The target is a bacterial Peptidase A2 domain-containing protein.

Target sequence, possibly one domain of the protein: MKIHVREGLPFVTVALVYQGKKLELAEVLIDTGSAGTIFSSDKVASIGLVAEPHDPIHQIRGVGGYEFVFIKRINGLIMGTVEVNDFEIEIGAMDYGFGIEGIIGMDFLRQGKIIIDLERLELKEGNK

Starting minibinder sequence: SKREKFEKELKEFLKNAKSQEVVDRFFYSYIVRTLNLSAQIENFIENNPELSEEEKLKEIEKMLDKFYEQMEKVLDYYEEEDAKQ

Co-folded model of the target and the binder:
């Protein structure tokens, strides 16, 4: 799968599968410095990824301040040929500018056994 | 305005809704998004002390417009859910 570089950062296309609906997001940041995988609430609402009673809600704090995320378990997260099923994501405002639709964190990268090739600007599935 | 358009659509939804459960689920999502809007505004103000009051208000108005635009989409989702009732 190809990485496209924007503002010096690595971006990829992913697809979310939730309750029989599929959503493709083209501007998802690869971030090995994030433990979790997070998506924009504005971008995912159309396939029903909205906060519901009983969804866990966490406050998270970063350099730019605090925000609230709610937790969903989605049927699948797809990046190229790699698919991780029954996967937990965070959903938050993600109002960082630059049109970032989500962040792929270490949780997906490790579960998907991803190799990041920065020389060729591509993601590869590693050996099992 | 984006707020006025959303409020008009919300009034129609509440008038026509068949399921109180769906209405309650909509308001839960609305409250959660309002929490984040409040956080977003507070973070913006704290992080930009150098901006004038006019510049801050202009940016906050953009945040509100985006918020209500997205709330219309959330409302559309719950209108579809109500239609299944």
């Amino acid at each position: 799968m190809k990485i496209h570089v924007r503002e010096g950062l690595p971006f990829v296309t992913v697809a979310l599968v939730y309750q029989g609906k599929k959503l493709e997001l083209a501007e998802v940041l690869i971030d090995t410095g994030s433990a979790g995988t997070i998506f924009s609430s504005d971008k995912v609402a159309s396939i029903g990824l909205v906060a519901e009673p009983h969804d866990p809600i966490h406050q998270i704090r970063g350099v730019g301040g605090y925000e609230f995320v709610f937790i969903k378990r989605i049927n699948g997260l797809i990046m190229g040929t790699v698919e991780v099923n029954d996967f937990e994501i965070e959903i938050g405002a993600m109002d960082y500018g630059f049109g970032i639709e989500g962040i792929i964190g270490m949780d997906f990268l490790r579960q998907g056994k991803i190799i990041i090739d920065l020389e060729r600007l591509e993601l590869k599935e590693g050996n099992k | 305005s984006k707020r006025e358009k959303f409020e008009k659509e919300l009034k129609e939804f509440l008038k026509n809704a068949k399921s109180q459960e769906v209405v309650d689920r909509f308001f839960y999502s609305y409250i959660v998004r309002t929490l984040n809007l409040s956080a977003q505004i507070e973070n913006f103000i704290e992080n930009n002390p150098e901006l004038s009051e006019e510049e801050k208000l202009k940016e906050i108005e953009k945040m509100l417009d985006k918020f209500y635009e997205q709330m219309e989409k959330v409302l559309d989702y719950y209108e579809e859910e109500d239609a299944k009732q």

All structures and binding outcomes described here are computed predictions, not measurements.

With Q70K in place, the binder is predicted to match the starting design. In helix 3 of the binder, Q70 rests against target D42, and lysine turns this contact into a salt bridge. Elsewhere, binder Y28 gains a hydrogen bond to the backbone of target D55, while binder V32, R33 and N36 lose contacts with target A51, S41 and A93, respectively. These changes may offset one another. The starting design remains the parent, the best design so far and the basis for the next.

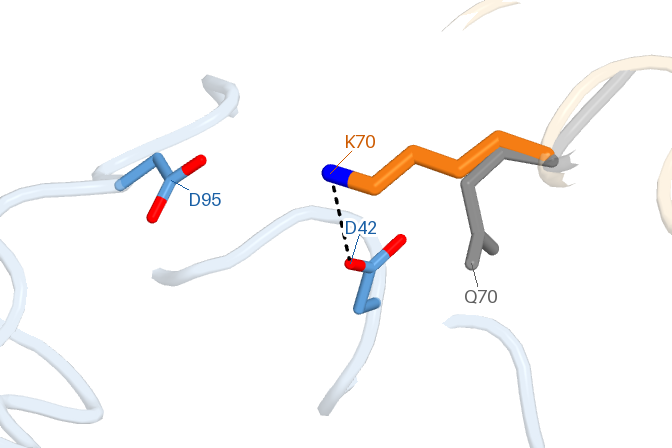
Q70K near target D42 and D95, with the old binder laid onto the new pose, the old side chain gray, the new one orange and target residues blue. Throughout, dashed lines are the polar contacts of just the one model drawn; a bond that most other predictions lack is treated as absent in the text.

For S29V, the prediction is weaker binding than the parent's. The serine, in helix 2, only grazes target V50 and A51, and the valine variant cannot be placed on the target with confidence. A branched, nonpolar side chain may fit poorly here, though no reliable structure confirms this. Serine is retained.

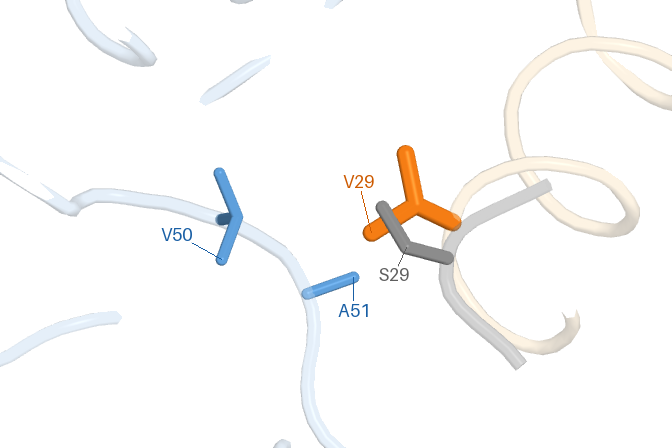
S29V beside target V50 and A51.

The predicted effect of N36I is best summed up as a large improvement. In helix 2, asparagine hydrogen-bonds to the backbone of target F68 and lies against F68 and A93. Isoleucine gives up that bond but extends the packing to target F70, suggesting that this aromatic patch prefers a hydrophobic partner. Binder Q40 also trades its hydrogen bond to target D95 for contact with A93, and binder Y78 settles against target E52. This design becomes the parent.

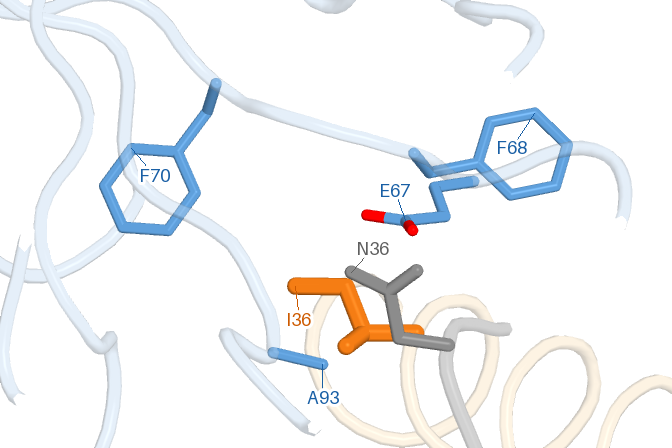
N36I among target E67, F68, F70 and A93.

When Y28Q is introduced into the parent, predicted binding declines sharply. The helix 2 tyrosine lies along target A51, E52 and P53, whereas the glutamine variant has no dependable bound arrangement. It is therefore unclear whether the cost comes from removing the ring or from introducing a flexible amide. The mutation is discarded.

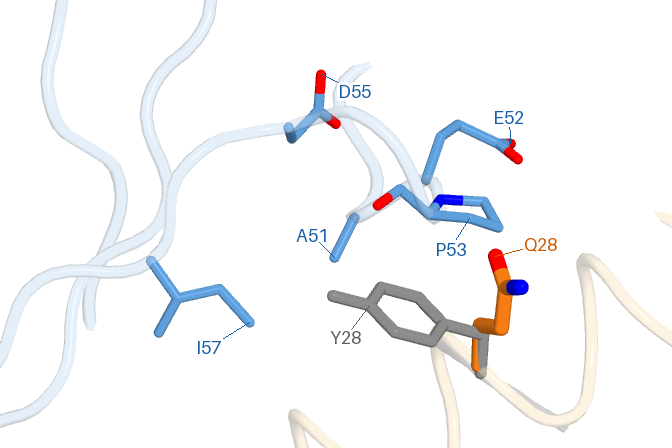
Y28Q laid onto the earlier design's pose, with target A51, E52, P53, D55 and I57.

As long as I36V is included, the binder is expected to fall far short of the parent. Valine is also branched and hydrophobic, but it is one carbon smaller, and the modelled complex becomes uncertain. That carbon plausibly lets isoleucine fill the space between target F68, F70 and A93, so hydrophobicity alone seems insufficient. The parent keeps I36.

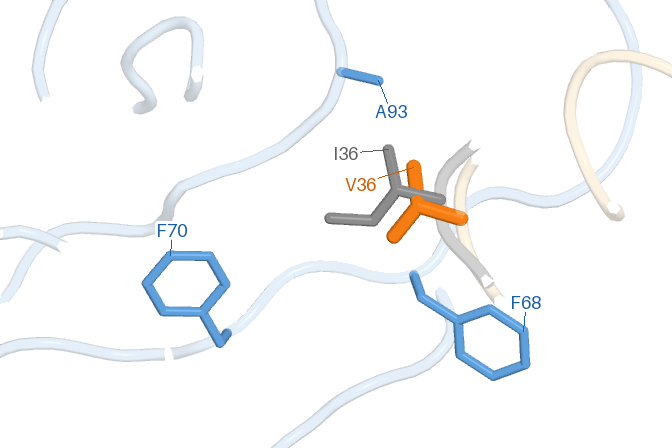
I36V facing target F68, F70 and A93.

With Q40R and N43T together in helix 2, the binder is predicted to underperform the parent by a wide margin. Arginine exchanges glutamine's contact with target A93 for salt bridges to E67 and D95 and a hydrogen bond to the D95 backbone. Threonine only skims target G65 and Y66, where asparagine packs closely and bonds to the Y66 backbone. Binder R33 also loses its salt bridge to target D42, and binder Y78 its packing against target E52. The new charge pairs evidently do not compensate, but neither mutation can be blamed alone. Both are dropped.

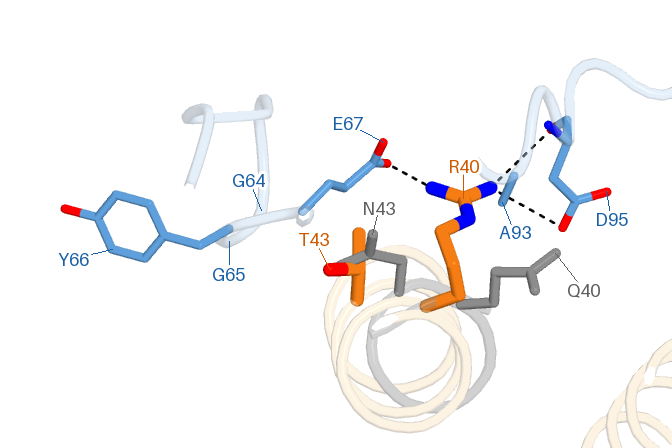
Q40R and N43T with target G64, G65, Y66, E67, A93 and D95.

For Y78L, computed binding is greatly weakened relative to the parent. This helix 3 tyrosine covers target V50 and E52 and hydrogen-bonds to E52. Leucine has neither ring nor hydroxyl and yields no trustworthy pose, perhaps because it cannot reproduce the reach and flat face of an aromatic side chain. The mutation is not carried forward.

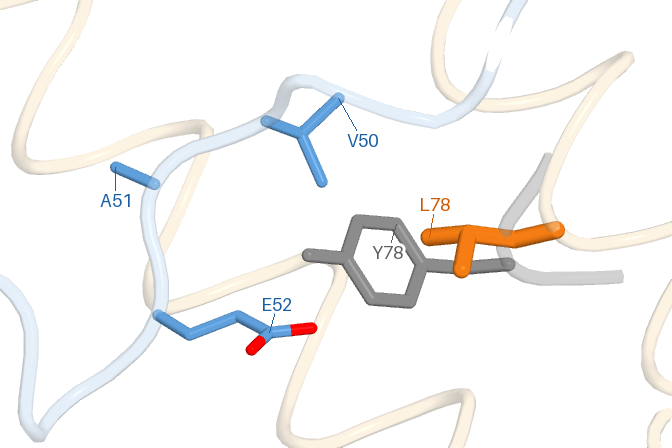
Y78L next to target V50, A51 and E52.

In short, R25K is predicted to be much worse than the parent. From helix 2, arginine lies against target E52 and forms a salt bridge with it. Lysine preserves the charge, yet the binder's placement becomes unreliable, which suggests that arginine's length or its broad guanidinium group matters too. Arginine stays.

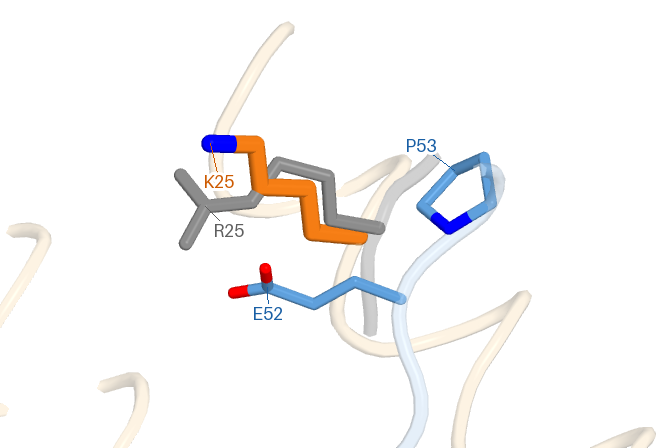
R25K near target E52 and P53.

When R33Q is introduced into the parent, predicted binding improves. The helix 2 arginine contacts target S41, bonds to its backbone and pairs with D42, whereas glutamine makes only glancing contact with S41 and F70. Binder Q70 gains a hydrogen bond to target S41, and binder R25 loses its packing against target E52. The contacts do not readily explain the gain, although a smaller, neutral residue may be easier to accommodate. R33Q joins N36I in the new parent.

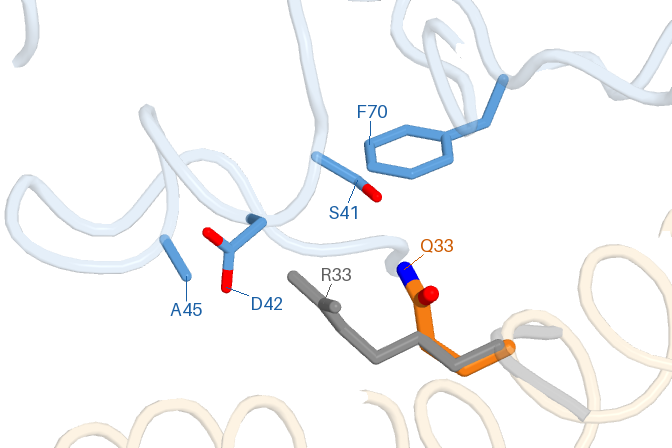
R33Q with target S41, D42, A45 and F70.

As long as R25W is present, the binder is expected to bind far more weakly than the parent. Tryptophan leans on target P53 but cannot replace the salt bridge to E52, and binder Y78 loses both its packing and its hydrogen bond with that same glutamate. Arginine may thus help to position target E52 for its other partner. The parent is unchanged.

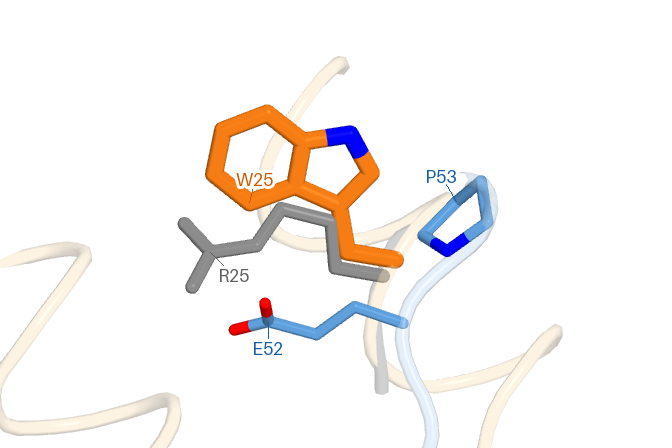
R25W beside target E52 and P53.

With I31K in place, the binder is predicted to outbind the parent. Neither residue at this helix 2 position touches the target consistently, so interface contacts do not account for the result. One possibility is that lysine suits a solvent-facing site better than isoleucine does. The mutation is carried forward.

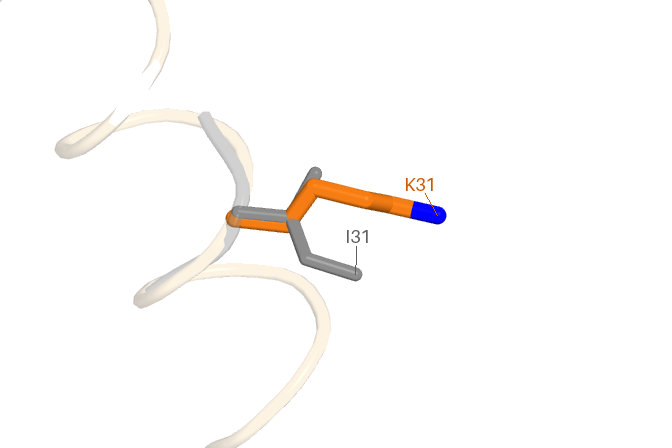
I31K, with no target residue close enough to be drawn.

For N47V with Q70A, computed binding is essentially unchanged from the parent. In helix 2, valine forfeits asparagine's hydrogen bond to the backbone of target G64. In helix 3, alanine still meets target D42 but loses glutamine's packing and hydrogen bond with S41, and the salt bridge from binder K73 to target D42 disappears. These polar contacts may be worth little in competition with water, or the mutations may have opposing effects. Neither is adopted.

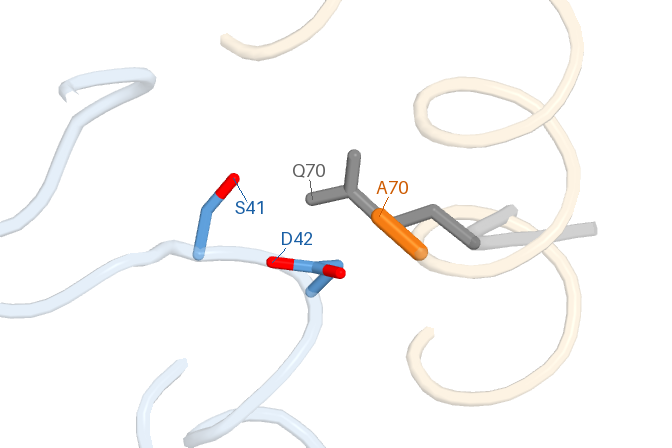
Q70A near target S41 and D42.

The pairing of R25K and L35K amounts to a large predicted loss. Binder K25 has no persistent target contact in place of arginine's salt bridge to target E52. K35, also in helix 2, still lies against target F68 but brings a charge to a contact previously made by leucine. Binder Q40 loses its packing on target A93, binder K73 its salt bridge to target D42, and binder Y78 its hydrogen bond to target E52. Since R25K alone is very damaging in an earlier parent, it could explain the result, leaving the effect of L35K unknown. Both are set aside.

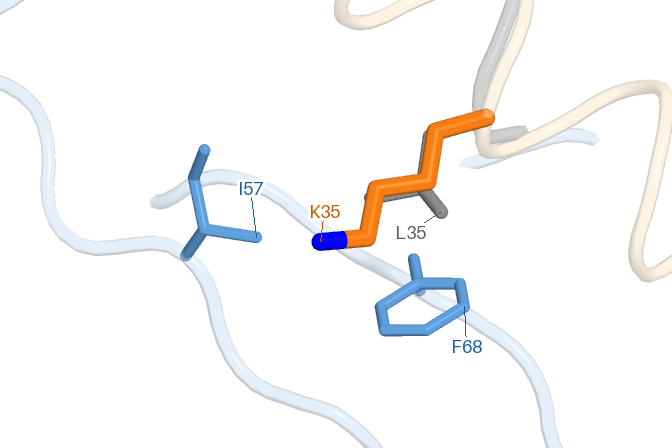
L35K beside target I57 and F68.

When Q70L and Y78F are introduced together into helix 3, predicted binding improves on the parent. Leucine keeps the packing against target S41 and D42 without the hydrogen bond to S41. Phenylalanine keeps the ring against target V50 and E52 without tyrosine's bonds to E52 and the A51 backbone. Binder K73 again loses its salt bridge to target D42. Nonpolar packing seems sufficient at these sites, perhaps because fewer polar groups must shed water, although the individual contributions are unresolved. Both mutations enter the parent.

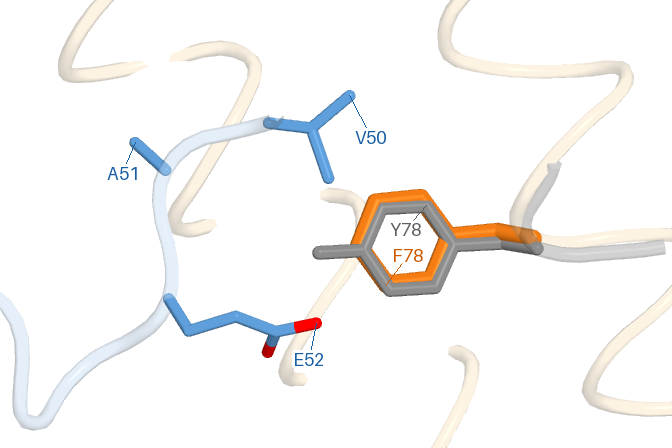
Y78F with target V50, A51 and E52.

As long as Q40V is included, the binder is expected to track the parent closely. Glutamine contacts target A93, whereas valine contacts target Y96, apparently an exchange of similar value. The parent retains Q40.

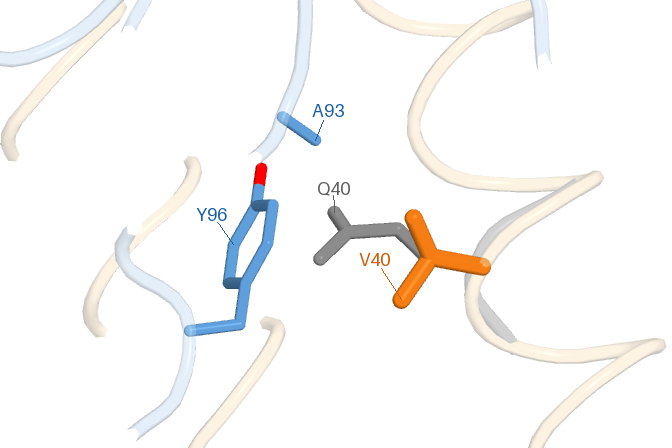
Q40V near target A93 and Y96.

With S29N in place, the binder is predicted to underperform the parent. In this parent, serine hydrogen-bonds to the backbone of target A51. Asparagine preserves that bond and adds packing against A51, but binder F78 loses contact with target E52. Taken with S29V, this suggests that there is little room for anything larger than serine, which is kept.

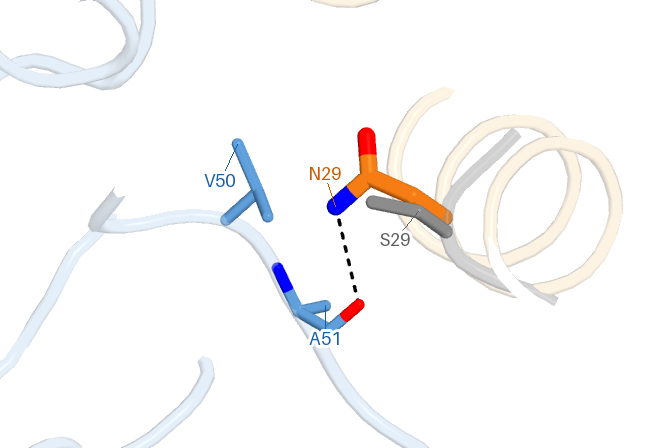
S29N beside target V50 and A51.

For Y28S, the prediction is binding about equal to the parent's. Serine scarcely reaches target E52 and P53, giving up tyrosine's packing there and on A51, while binder V32 gains contact with target F70. The ring therefore appears dispensable in this setting. The contrast with Y28Q could reflect either the replacement residue or the changed parent. Y28S is not adopted.

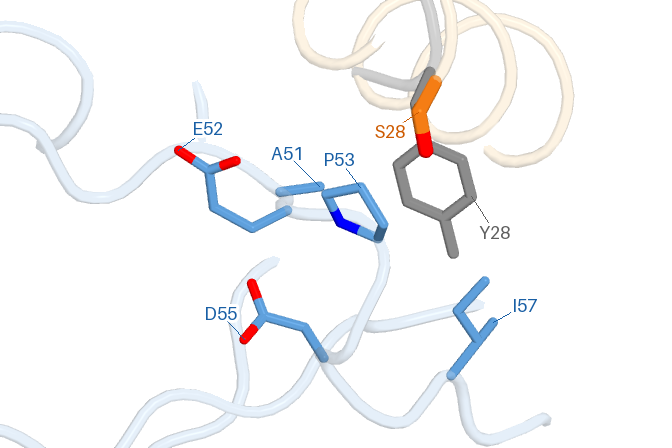
Y28S with target A51, E52, P53, D55 and I57.

The best design overall carries I31K, R33Q, N36I, Q70L and Y78F. It is predicted to bind far better than the starting design, and its interface is modelled with confidence.

Final sequence: SKREKFEKELKEFLKNAKSQEVVDRFFYSYKVQTLILSAQIENFIENNPELSEEEKLKEIEKMLDKFYELMEKVLDYFEEEDAKQ

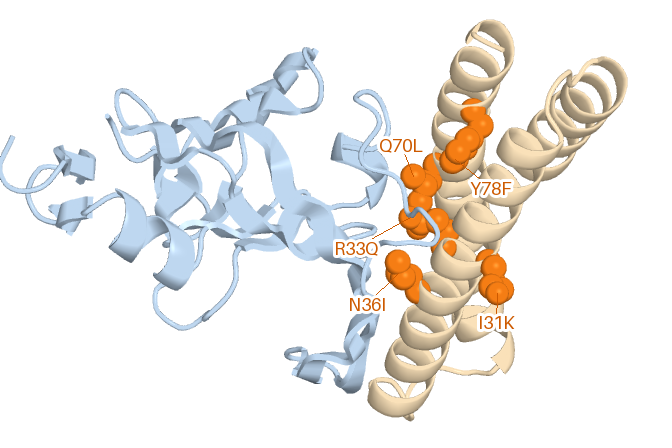
The final complex, with the target pale blue, the binder pale orange and side chains that differ from the start shown as orange spheres.

The predictions favor a binder that fills the hydrophobic patch at target F68, F70 and A93. Isoleucine at binder position 36 serves far better than asparagine or valine, with binder L35 and A39 packing alongside on target F68. Around target V50 to P53, they favor arginine at binder position 25 to pair with target E52, a small serine at 29 to meet the target backbone, and an aromatic ring at 78, which needs no hydroxyl when L70 accompanies it. Near target S41 and D42, they prefer glutamine to arginine at binder position 33 and accept varied residues at 70. Away from the interface, lysine is preferred to isoleucine at binder position 31.

The binder substitutions to avoid, on these predictions, are lysine or tryptophan at 25, glutamine at 28, valine or asparagine at 29, a smaller side chain at 36, leucine at 78, and Q40R combined with N43T. Apart from the pairing with target E52, salt bridges are a poor guide to predicted affinity, and this target appears to reward well-fitted packing more than additional polar contacts.